# Side-chain changes in a minibinder for PurS

The target is phosphoribosylformylglycinamidine synthase subunit PurS from Chitinophagaceae.

Target sequence: MTYTVQVKVMPLKELLDPQGKAVMGGLQNLGLGNIQDVRVGKNITLQVEANTPDQAKAIAEEASKKLLANPVMEYFEVVIS

Starting binder sequence: SSFDDLSASELEVKLAMYAEDIRNYEDALRAAKEGRFDAREVRRQLRMARRNYDEVLEVYRRQRR

Here is the predicted structure of the unmutated complex.
Amino acid sequence: MTYTVQVKVMPLKELLDPQGKAVMGGLQNLGLGNIQDVRVGKNITLQVEANTPDQAKAIAEEASKKLLANPVMEYFEVVIS
Amino acid sequence: SSFDDLSASELEVKLAMYAEDIRNYEDALRAAKEGRFDAREVRRQLRMARRNYDEVLEVYRRQRR
């Protein structure tokens, strides 16, 4: 059975996010100065063959740890829809 | 350890991802010097990102011989 799994990958909260800072500057130049912070991440959609939703989630977590996220700079969250 | 399980092709994907992070920190450092961001924090994170890249690159080079 194929499950659709979303992996959200974000910069660690304690680290400065350079892309977020660049985007925030652009928003300020567009007159949207009330936006106080921007953090930019990736949403990675997986199609996972598995017997159960829990198995699909475990497979996505392994993919995230091995390839999709940089654990030095990022964290990830796995969501099944 | 997690890098040791990856093929050369998968390591190339990692290197490309980490290289983009380094470029973003280099741009942020330039902006910090001009816009009064905390350049010290950006430099610290840039060094961390470069070290992280070099670790992947070392594993990649070992796989190539």

Every structure and every effect on binding described here is computed, not measured.

## Step 1: p.Glu20Gly/p.Tyr25Phe

Q: What happens when binder helix 1 takes glycine at 20 and phenylalanine at 25?

A: Predicted affinity is far lower, so the starting design remains the baseline. Binder Tyr25 hydrogen-bonds to the target's Leu16 backbone and rests against its Pro18 and Met73, while binder Glu20 has no lasting contact. The variant cannot be placed reliably. Both the missing hydroxyl and glycine's tendency to loosen helices may contribute.

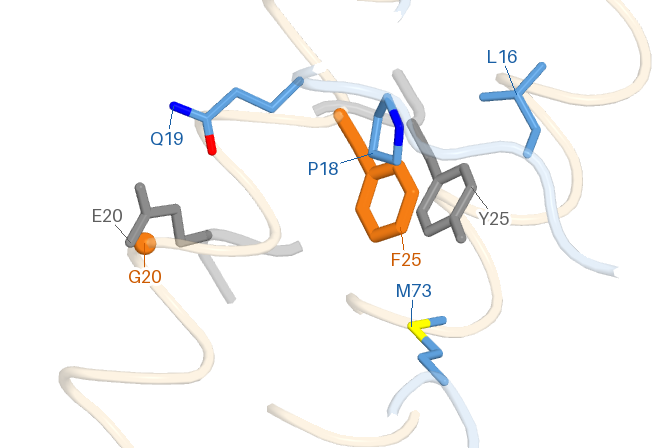
The p.Glu20Gly/p.Tyr25Phe changes, with old side chains gray, new ones orange, and target Leu16, Pro18, Gln19 and Met73 blue. These views use one predicted model apiece and draw its polar contacts as dashes; the discussion ignores those that don't recur across predictions.

## Step 2: p.Ser2Asp/p.Ala28Gly

Q: How does the binder fare with aspartate at loop position 2 and glycine at 28 in helix 1?

A: The pair is predicted to be tolerated, leaving affinity about level, and is not kept. Neither residue at 2 engages the target steadily. Removing the methyl at 28 weakens contact with target Pro18, perhaps offset by binder Phe37 meeting target Leu16.

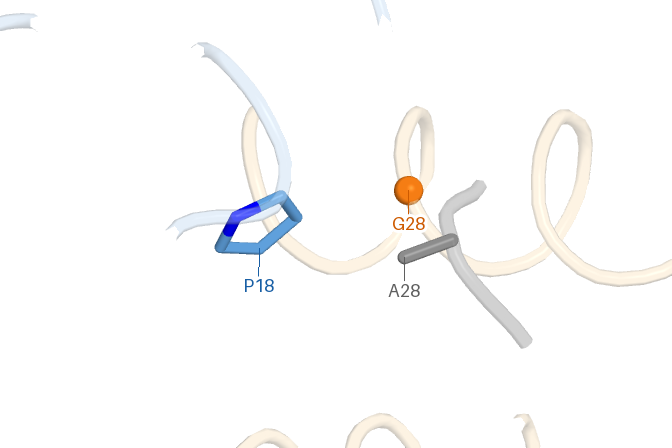
The p.Ala28Gly change beside target Pro18.

## Step 3: p.Asp38Glu/p.Asn52Ser

Q: What follows from a longer acid at 38 and a smaller polar residue at 52 in binder helix 2?

A: The variant comes out ahead in the prediction and becomes the baseline. Binder Ser52 keeps asparagine's hydrogen bond to target Asn70, and binder Glu38 just reaches target Leu16. Binder positions 48 and 52 both lose packing against target Val72, so the contacts do not explain the gain.

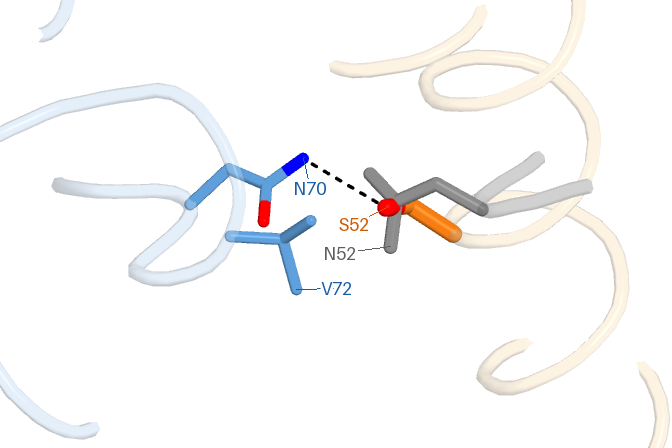
The p.Asn52Ser change with target Asn70 and Val72.

## Step 4: p.Phe37Trp/p.Gln45Arg

Q: How does helix 2 take tryptophan at 37 and arginine at 45?

A: These changes are predicted to be severely damaging and are dropped. Binder Gln45 lies against target Leu15 and Leu16 and hydrogen-bonds to the latter's backbone, whereas binder Phe37 has no steady partner. Arginine may fit that site poorly, but there is no dependable pose to confirm it.

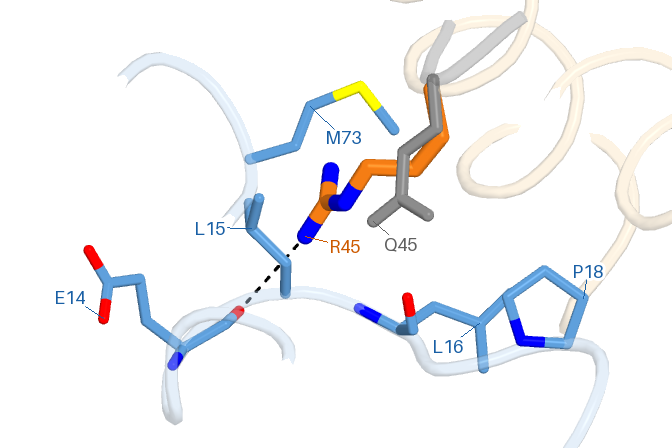
The p.Gln45Arg change near target Leu15, Leu16 and Met73.

## Step 5: p.Glu41Arg/p.Gln45Glu

Q: What if helix 2 reverses its charge at 41 and gains an acid at 45?

A: Predicted affinity is higher, and both changes enter the baseline. Binder Arg41 still lies against target Leu16 and adds a hydrogen bond to the backbone of target Glu14. Binder Glu45 preserves glutamine's contacts. Elsewhere, binder Tyr25 regains its bond to the target's Leu16 backbone and binder Ser52 meets target Val72, though binder Ala28 loses its packing against target Pro18.

Arginine can donate to a backbone carbonyl as glutamate cannot, which plausibly helps. So may the easing of a close approach between two acids, binder Asp21 and target Glu74.

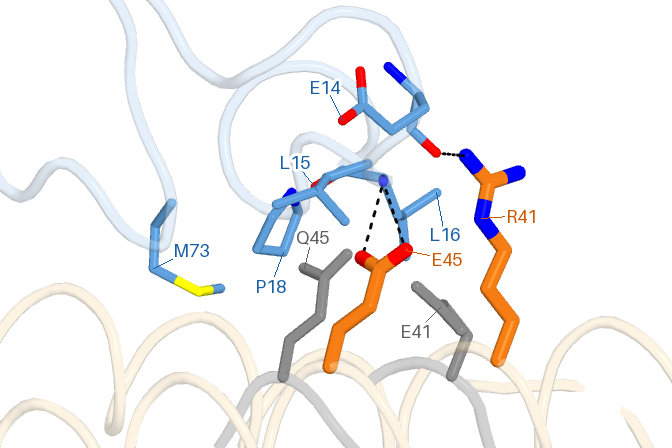
The p.Glu41Arg/p.Gln45Glu changes along target Glu14, Leu15 and Leu16.

## Step 6: p.Arg41Ala/p.Glu45Met

Q: How do nonpolar alanine and methionine compare at those same positions?

A: They come out far behind in the prediction, and the baseline stands. Both still touch target Leu16, and methionine also reaches target Met73, but their hydrogen bonds to the target backbone disappear, as does that of binder Tyr25. Extra hydrophobic contact seems a poor substitute.

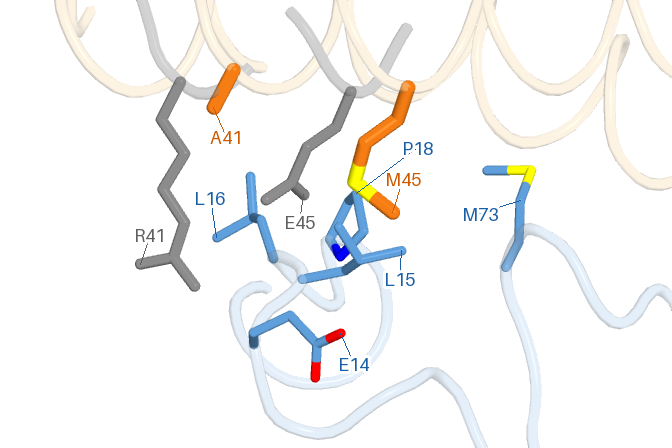
The p.Arg41Ala/p.Glu45Met changes with target Glu14, Leu16 and Met73.

## Step 7: p.Asp5Ser/p.Met17Lys

Q: What comes of serine at loop position 5 and lysine at 17 in helix 1?

A: Predicted affinity is lower, so neither stays. The salt bridge from binder Asp5 to target Lys66 is lost. Binder Lys17 trades methionine's contact with target Leu68 for one with target Ala69 and a salt bridge to target Glu74. The new bridge apparently cannot cover the losses, which include binder Ser52's hold on target Asn70 and Val72.

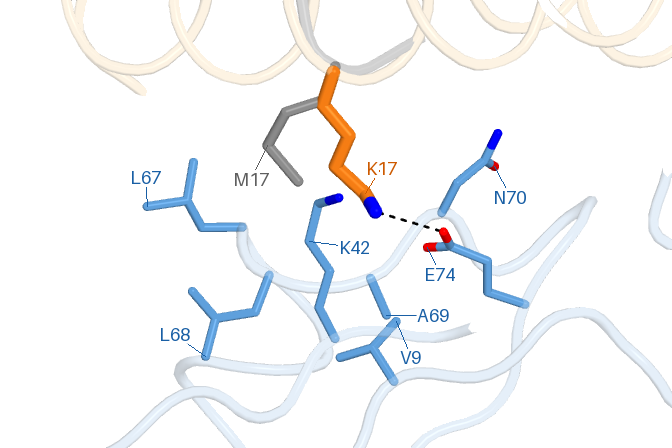
The p.Met17Lys change among target Leu68, Ala69 and Glu74.

## Step 8: p.Asn24Glu/p.Arg41Glu

Q: What is the effect of a glutamate on each helix, at 24 and 41?

A: The pair is predicted to be damaging and is set aside. Binder position 24 only grazes target Pro18 and Gln19 either way. Binder Glu41 keeps contact with target Leu16 but loses the bond to target Glu14, the likelier cost. Binder Asp21 also sits near target Glu74 again.

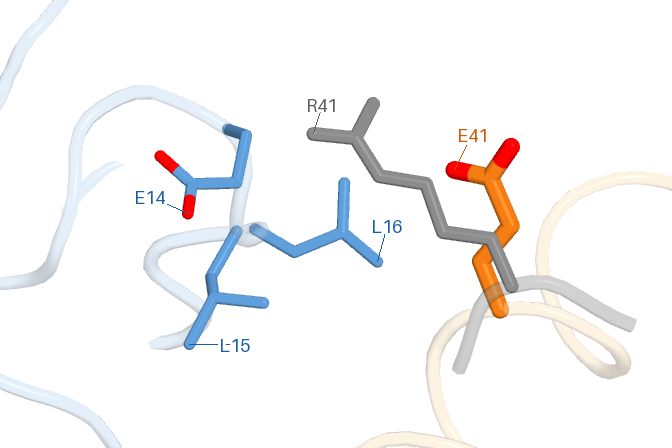
The p.Arg41Glu change beside target Glu14, Leu15 and Leu16.

## Step 9: p.Arg41Leu/p.Glu45Val

Q: How do branched side chains, leucine at 41 and valine at 45, perform?

A: The variant comes out behind in the prediction and is not adopted. Leucine stays against target Leu16, while valine contacts target Pro18 and Met73. Neither side chain can hydrogen-bond to the target backbone, and binder Tyr25 loses its bond too. A new salt bridge between binder Asp21 and target Lys42 appears insufficient compensation.

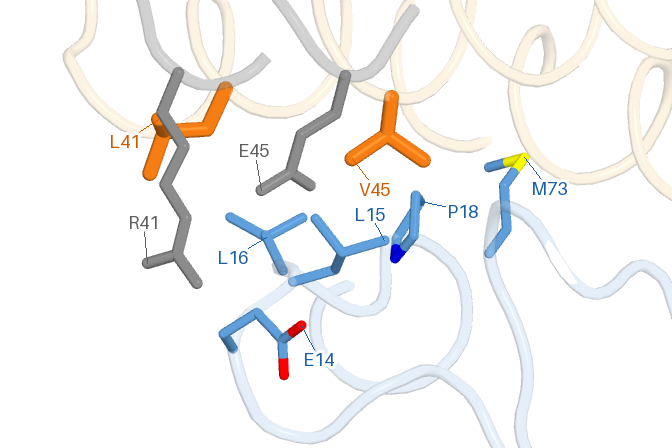
The p.Arg41Leu/p.Glu45Val changes near target Leu16, Pro18 and Met73.

## Step 10: p.Arg41Phe/p.Met48Ser

Q: What about phenylalanine at 41 with serine at 48, further along helix 2?

A: Predicted affinity is much lower, and the baseline holds. No trustworthy pose emerges. Phenylalanine cannot supply arginine's hydrogen bond, and serine is probably too small to cover target Leu15 and Met73 as binder Met48 does.

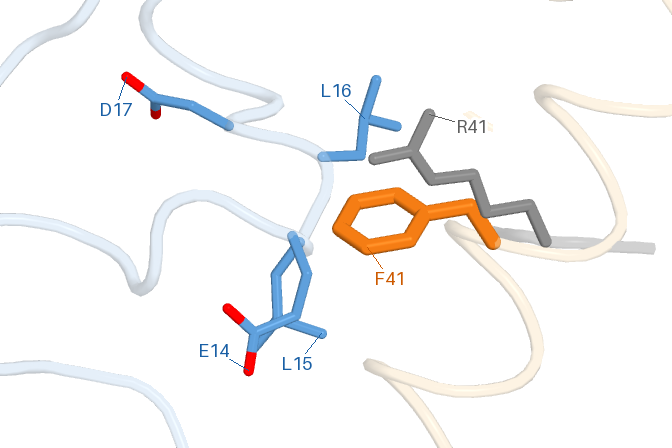
The p.Arg41Phe change overlaid on the baseline pose, with target Glu14, Leu15, Leu16 and Asp17.

## Step 11: p.Ala49Gln/p.Ser52Ala

Q: What if helix 2 gains a polar group at 49 and gives one up at 52?

A: The exchange is predicted to be damaging and is discarded. Binder Ala52 still touches target Val72 but cannot bond to target Asn70. That asparagine instead bonds to binder Tyr18 and Gln49, with position 49 staying against target Met73. Binder Asp21 again approaches target Glu74, but these mixed contacts give no clear explanation.

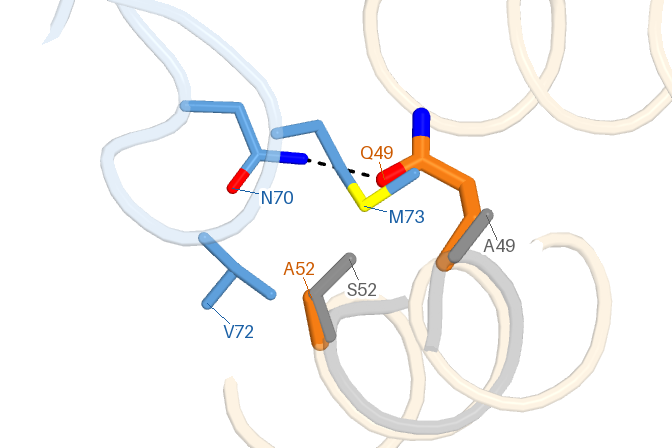
The p.Ala49Gln/p.Ser52Ala changes with target Asn70, Val72 and Met73.

## Step 12: p.Lys14Glu/p.Met17Phe

Q: How does helix 1 respond to glutamate at 14 and phenylalanine at 17?

A: This design falls far behind in the prediction and is dropped. In the baseline, binder Lys14 hydrogen-bonds to the backbone of target Leu67 and Ala69, and binder Met17 rests on target Leu68. Glutamate cannot donate those bonds, and a rigid ring may fit less easily than methionine. The variant's placement is too uncertain to check either idea.

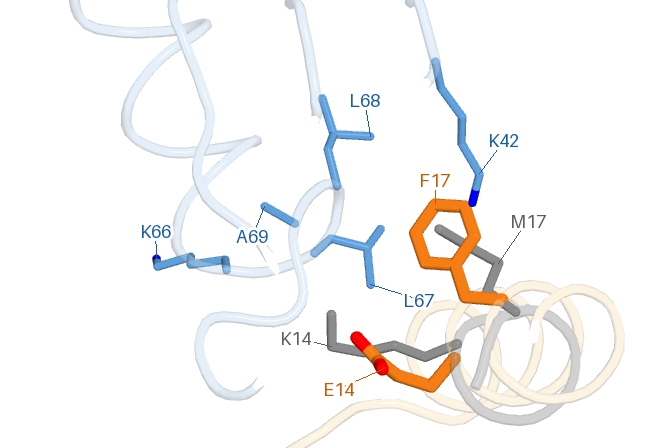
The p.Lys14Glu/p.Met17Phe changes near target Leu67, Leu68 and Ala69.

## Step 13: p.Met48Ile/p.Ala49Ile

Q: What do neighbouring isoleucines at 48 and 49 do in helix 2?

A: They lower predicted affinity and are not retained. Both touch target Met73, but binder position 48 no longer reaches target Leu15. Binder Ser52 loses target Asn70 and Val72, and binder Leu6 loses target Lys66, suggesting that branched bulk alters how the binder sits.

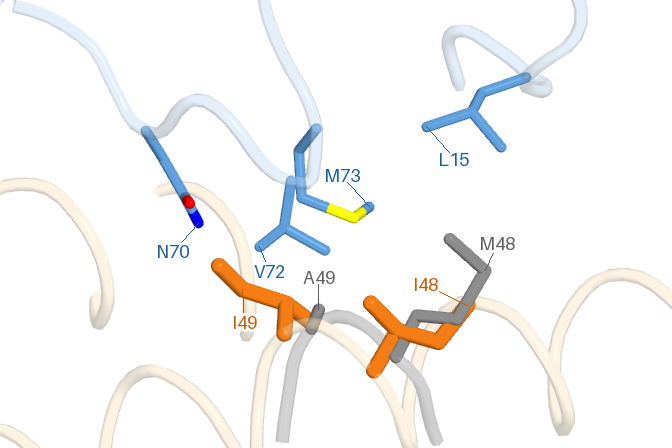
The p.Met48Ile/p.Ala49Ile changes with target Leu15, Asn70, Val72 and Met73.

## Step 14: p.Glu10Ala/p.Asp21Asn

Q: What happens when two helix 1 acids become alanine at 10 and asparagine at 21?

A: The pair is predicted to be advantageous and joins the baseline. Before and after, binder position 10 only brushes target Leu67, and 21 only brushes target Met73. Binder Ser2 now hydrogen-bonds to the target's Lys65 backbone and lies against its Lys66. Less negative charge near target Glu74 might help, but the changed residues' own contacts do not explain the result.

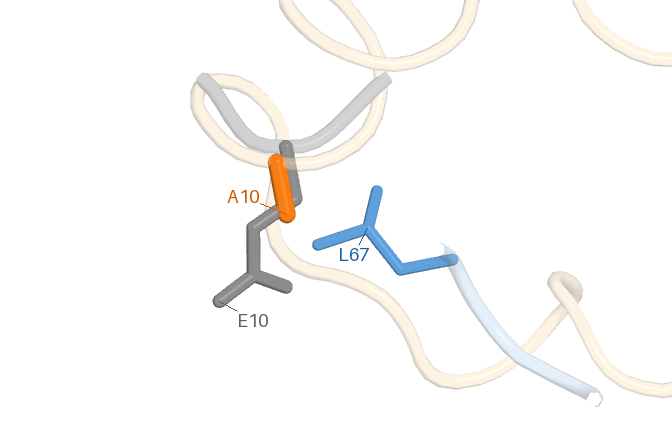
The p.Glu10Ala change beside target Leu67.

## Step 15: p.Ser2Asn/p.Ser52Arg

Q: How does the binder fare when two serines grow, to asparagine at 2 and arginine at 52?

A: Predicted affinity is lower, so both serines stay. Binder Asn2 merely skims target Lys65 and Lys66. Binder Arg52 lies against target Pro71 and Val72 without the bond to target Asn70, and binder Lys14 loses its bonds to target Leu67 and Ala69. A short polar side chain seems better suited to 52.

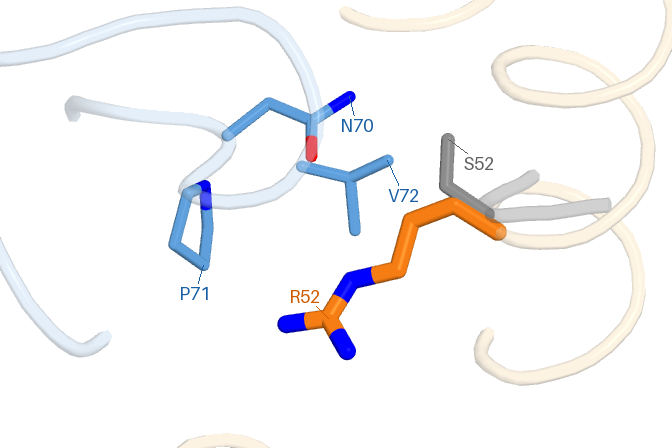
The p.Ser52Arg change with target Asn70, Pro71 and Val72.

## Step 16: p.Ala10Trp/p.Asn21Phe

Q: What do aromatic rings, tryptophan at 10 and phenylalanine at 21, bring to helix 1?

A: They are predicted to be highly damaging, leaving the baseline unchanged. The smaller residues make only glancing contact with target Leu67 and Met73, but that need not mean there is room to fill. Crowding is plausible, though no reliable pose is available to show it.

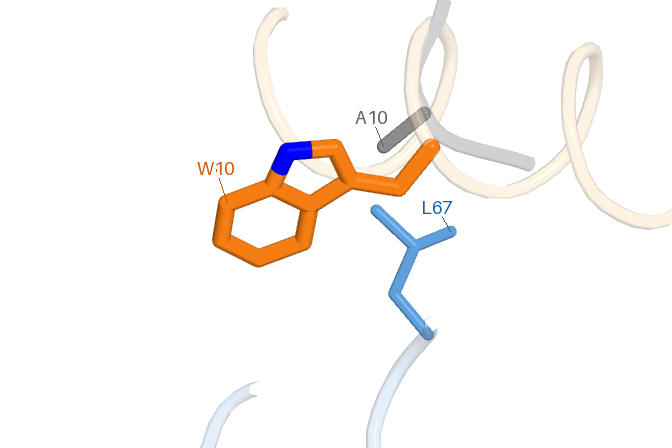
The p.Ala10Trp change overlaid on the baseline pose beside target Leu67.

## Step 17: p.Tyr25Arg/p.Ala28Gly

Q: What results from arginine at 25 and glycine at 28 in helix 1?

A: The variant comes out behind in the prediction and is left aside. Binder Arg25 keeps the bond to the target's Leu16 backbone and contact with its Met73, but loses its Pro18, which binder position 28 hardly reaches either way. Binder Asn21 gains bonds to target Asn70 and Glu74, while binder Ser2 and Leu6 release target Lys66. Since Gly28 is tolerated in step 2, the lost tyrosine ring is the stronger suspect.

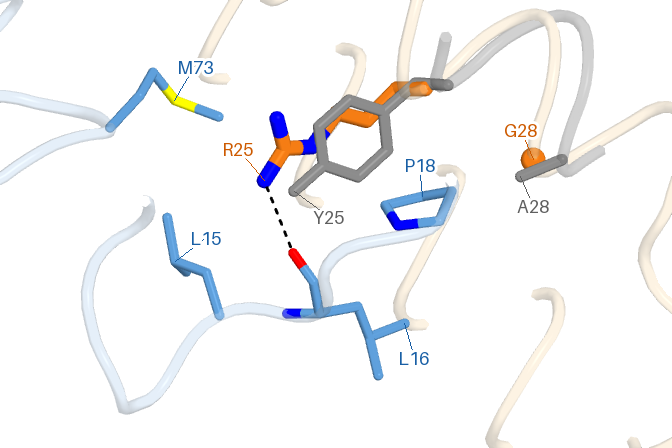
The p.Tyr25Arg/p.Ala28Gly changes near target Leu16, Pro18 and Met73.

## Step 18: p.Phe3Leu/p.Glu45Val

Q: How does valine at 45 behave when paired with leucine at loop position 3?

A: Predicted affinity is far lower, and neither is kept. Binder position 3 loses a faint contact with target Lys66. Binder Val45 touches target Leu15 but gives up both packing and hydrogen bonding with target Leu16, as in step 9. That shared loss probably matters, although binder Ser2 also loses its hold here.

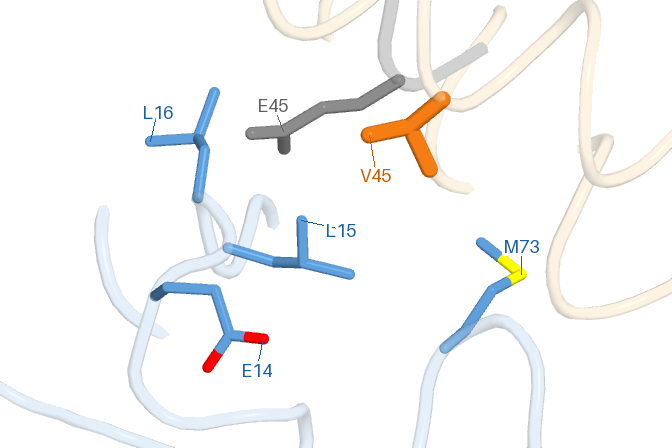
The p.Glu45Val change with target Leu15, Leu16 and Met73.

## Step 19: p.Tyr25Phe/p.Arg41Glu

Q: What is the outcome of phenylalanine at 25 with glutamate at 41?

A: The pair comes out far behind in the prediction, so the baseline remains. Binder Phe25 still covers target Pro18 and Met73, and binder Glu41 still meets target Leu16. The bonds from these positions to the target's Leu16 and Glu14 backbone vanish, along with a salt bridge from binder Glu20 to target Lys42. Packing alone again seems inadequate along this loop.

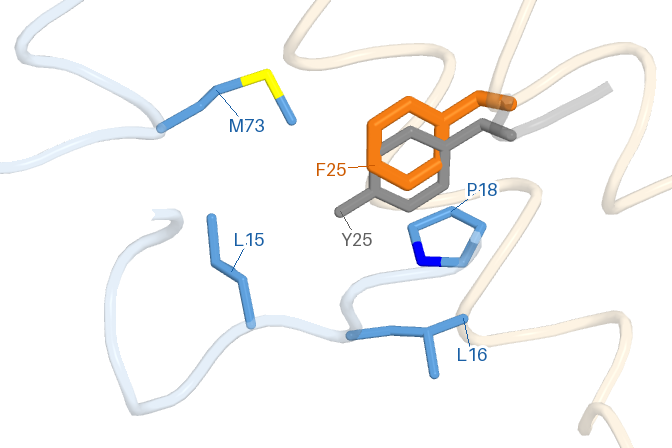
The p.Tyr25Phe change among target Leu15, Leu16, Pro18 and Met73.

## The final design and what PurS asks of a binder

The best design is the baseline from step 14, carrying p.Glu10Ala/p.Asp21Asn/p.Asp38Glu/p.Glu41Arg/p.Gln45Glu/p.Asn52Ser. Its predicted affinity is far higher than the starting design's, and its interface is modelled with confidence.

Final binder sequence: SSFDDLSASALEVKLAMYAENIRNYEDALRAAKEGRFEARRVRRELRMARRSYDEVLEVYRRQRR

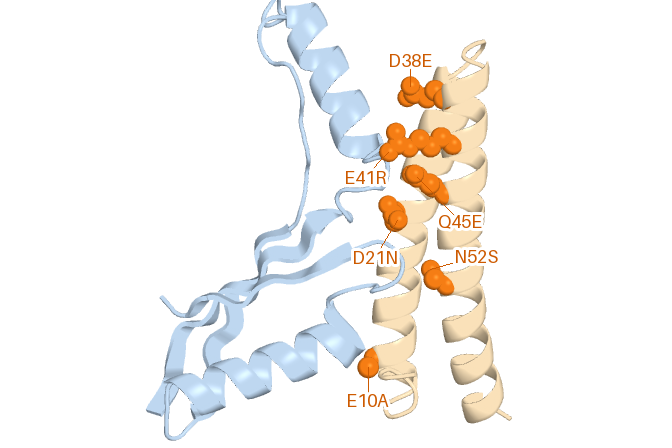
The final complex, with the target pale blue, the binder pale orange and side chains that differ from the start as orange spheres.

Because the changes come in pairs, preferences at single positions are inferences. Above all, the predictions favor side chains that combine packing with hydrogen bonds to the target backbone. Along the target loop from Glu14 to Pro18, that means binder Tyr25, Arg41, and glutamate or glutamine at 45. Binder Lys14 plays a similar part at target Lys66, Leu67 and Ala69.

Around these anchors, they favor flexible nonpolar binder residues, with Met17 on target Leu68 and Met48 on target Leu15, Val72 and Met73. Small binder residues suit the nearby sites: Ala49 against target Met73, and Ser52 bonded to target Asn70. Binder Ser2 and Leu6 add contact at target Lys66, and binder Glu20 pairs with target Lys42.

The predictions disfavor stripping hydrogen-bonding groups from the anchors, adding bulk at binder positions 49 and 52, and placing large rings at 10 and 21, where small neutral side chains fare best.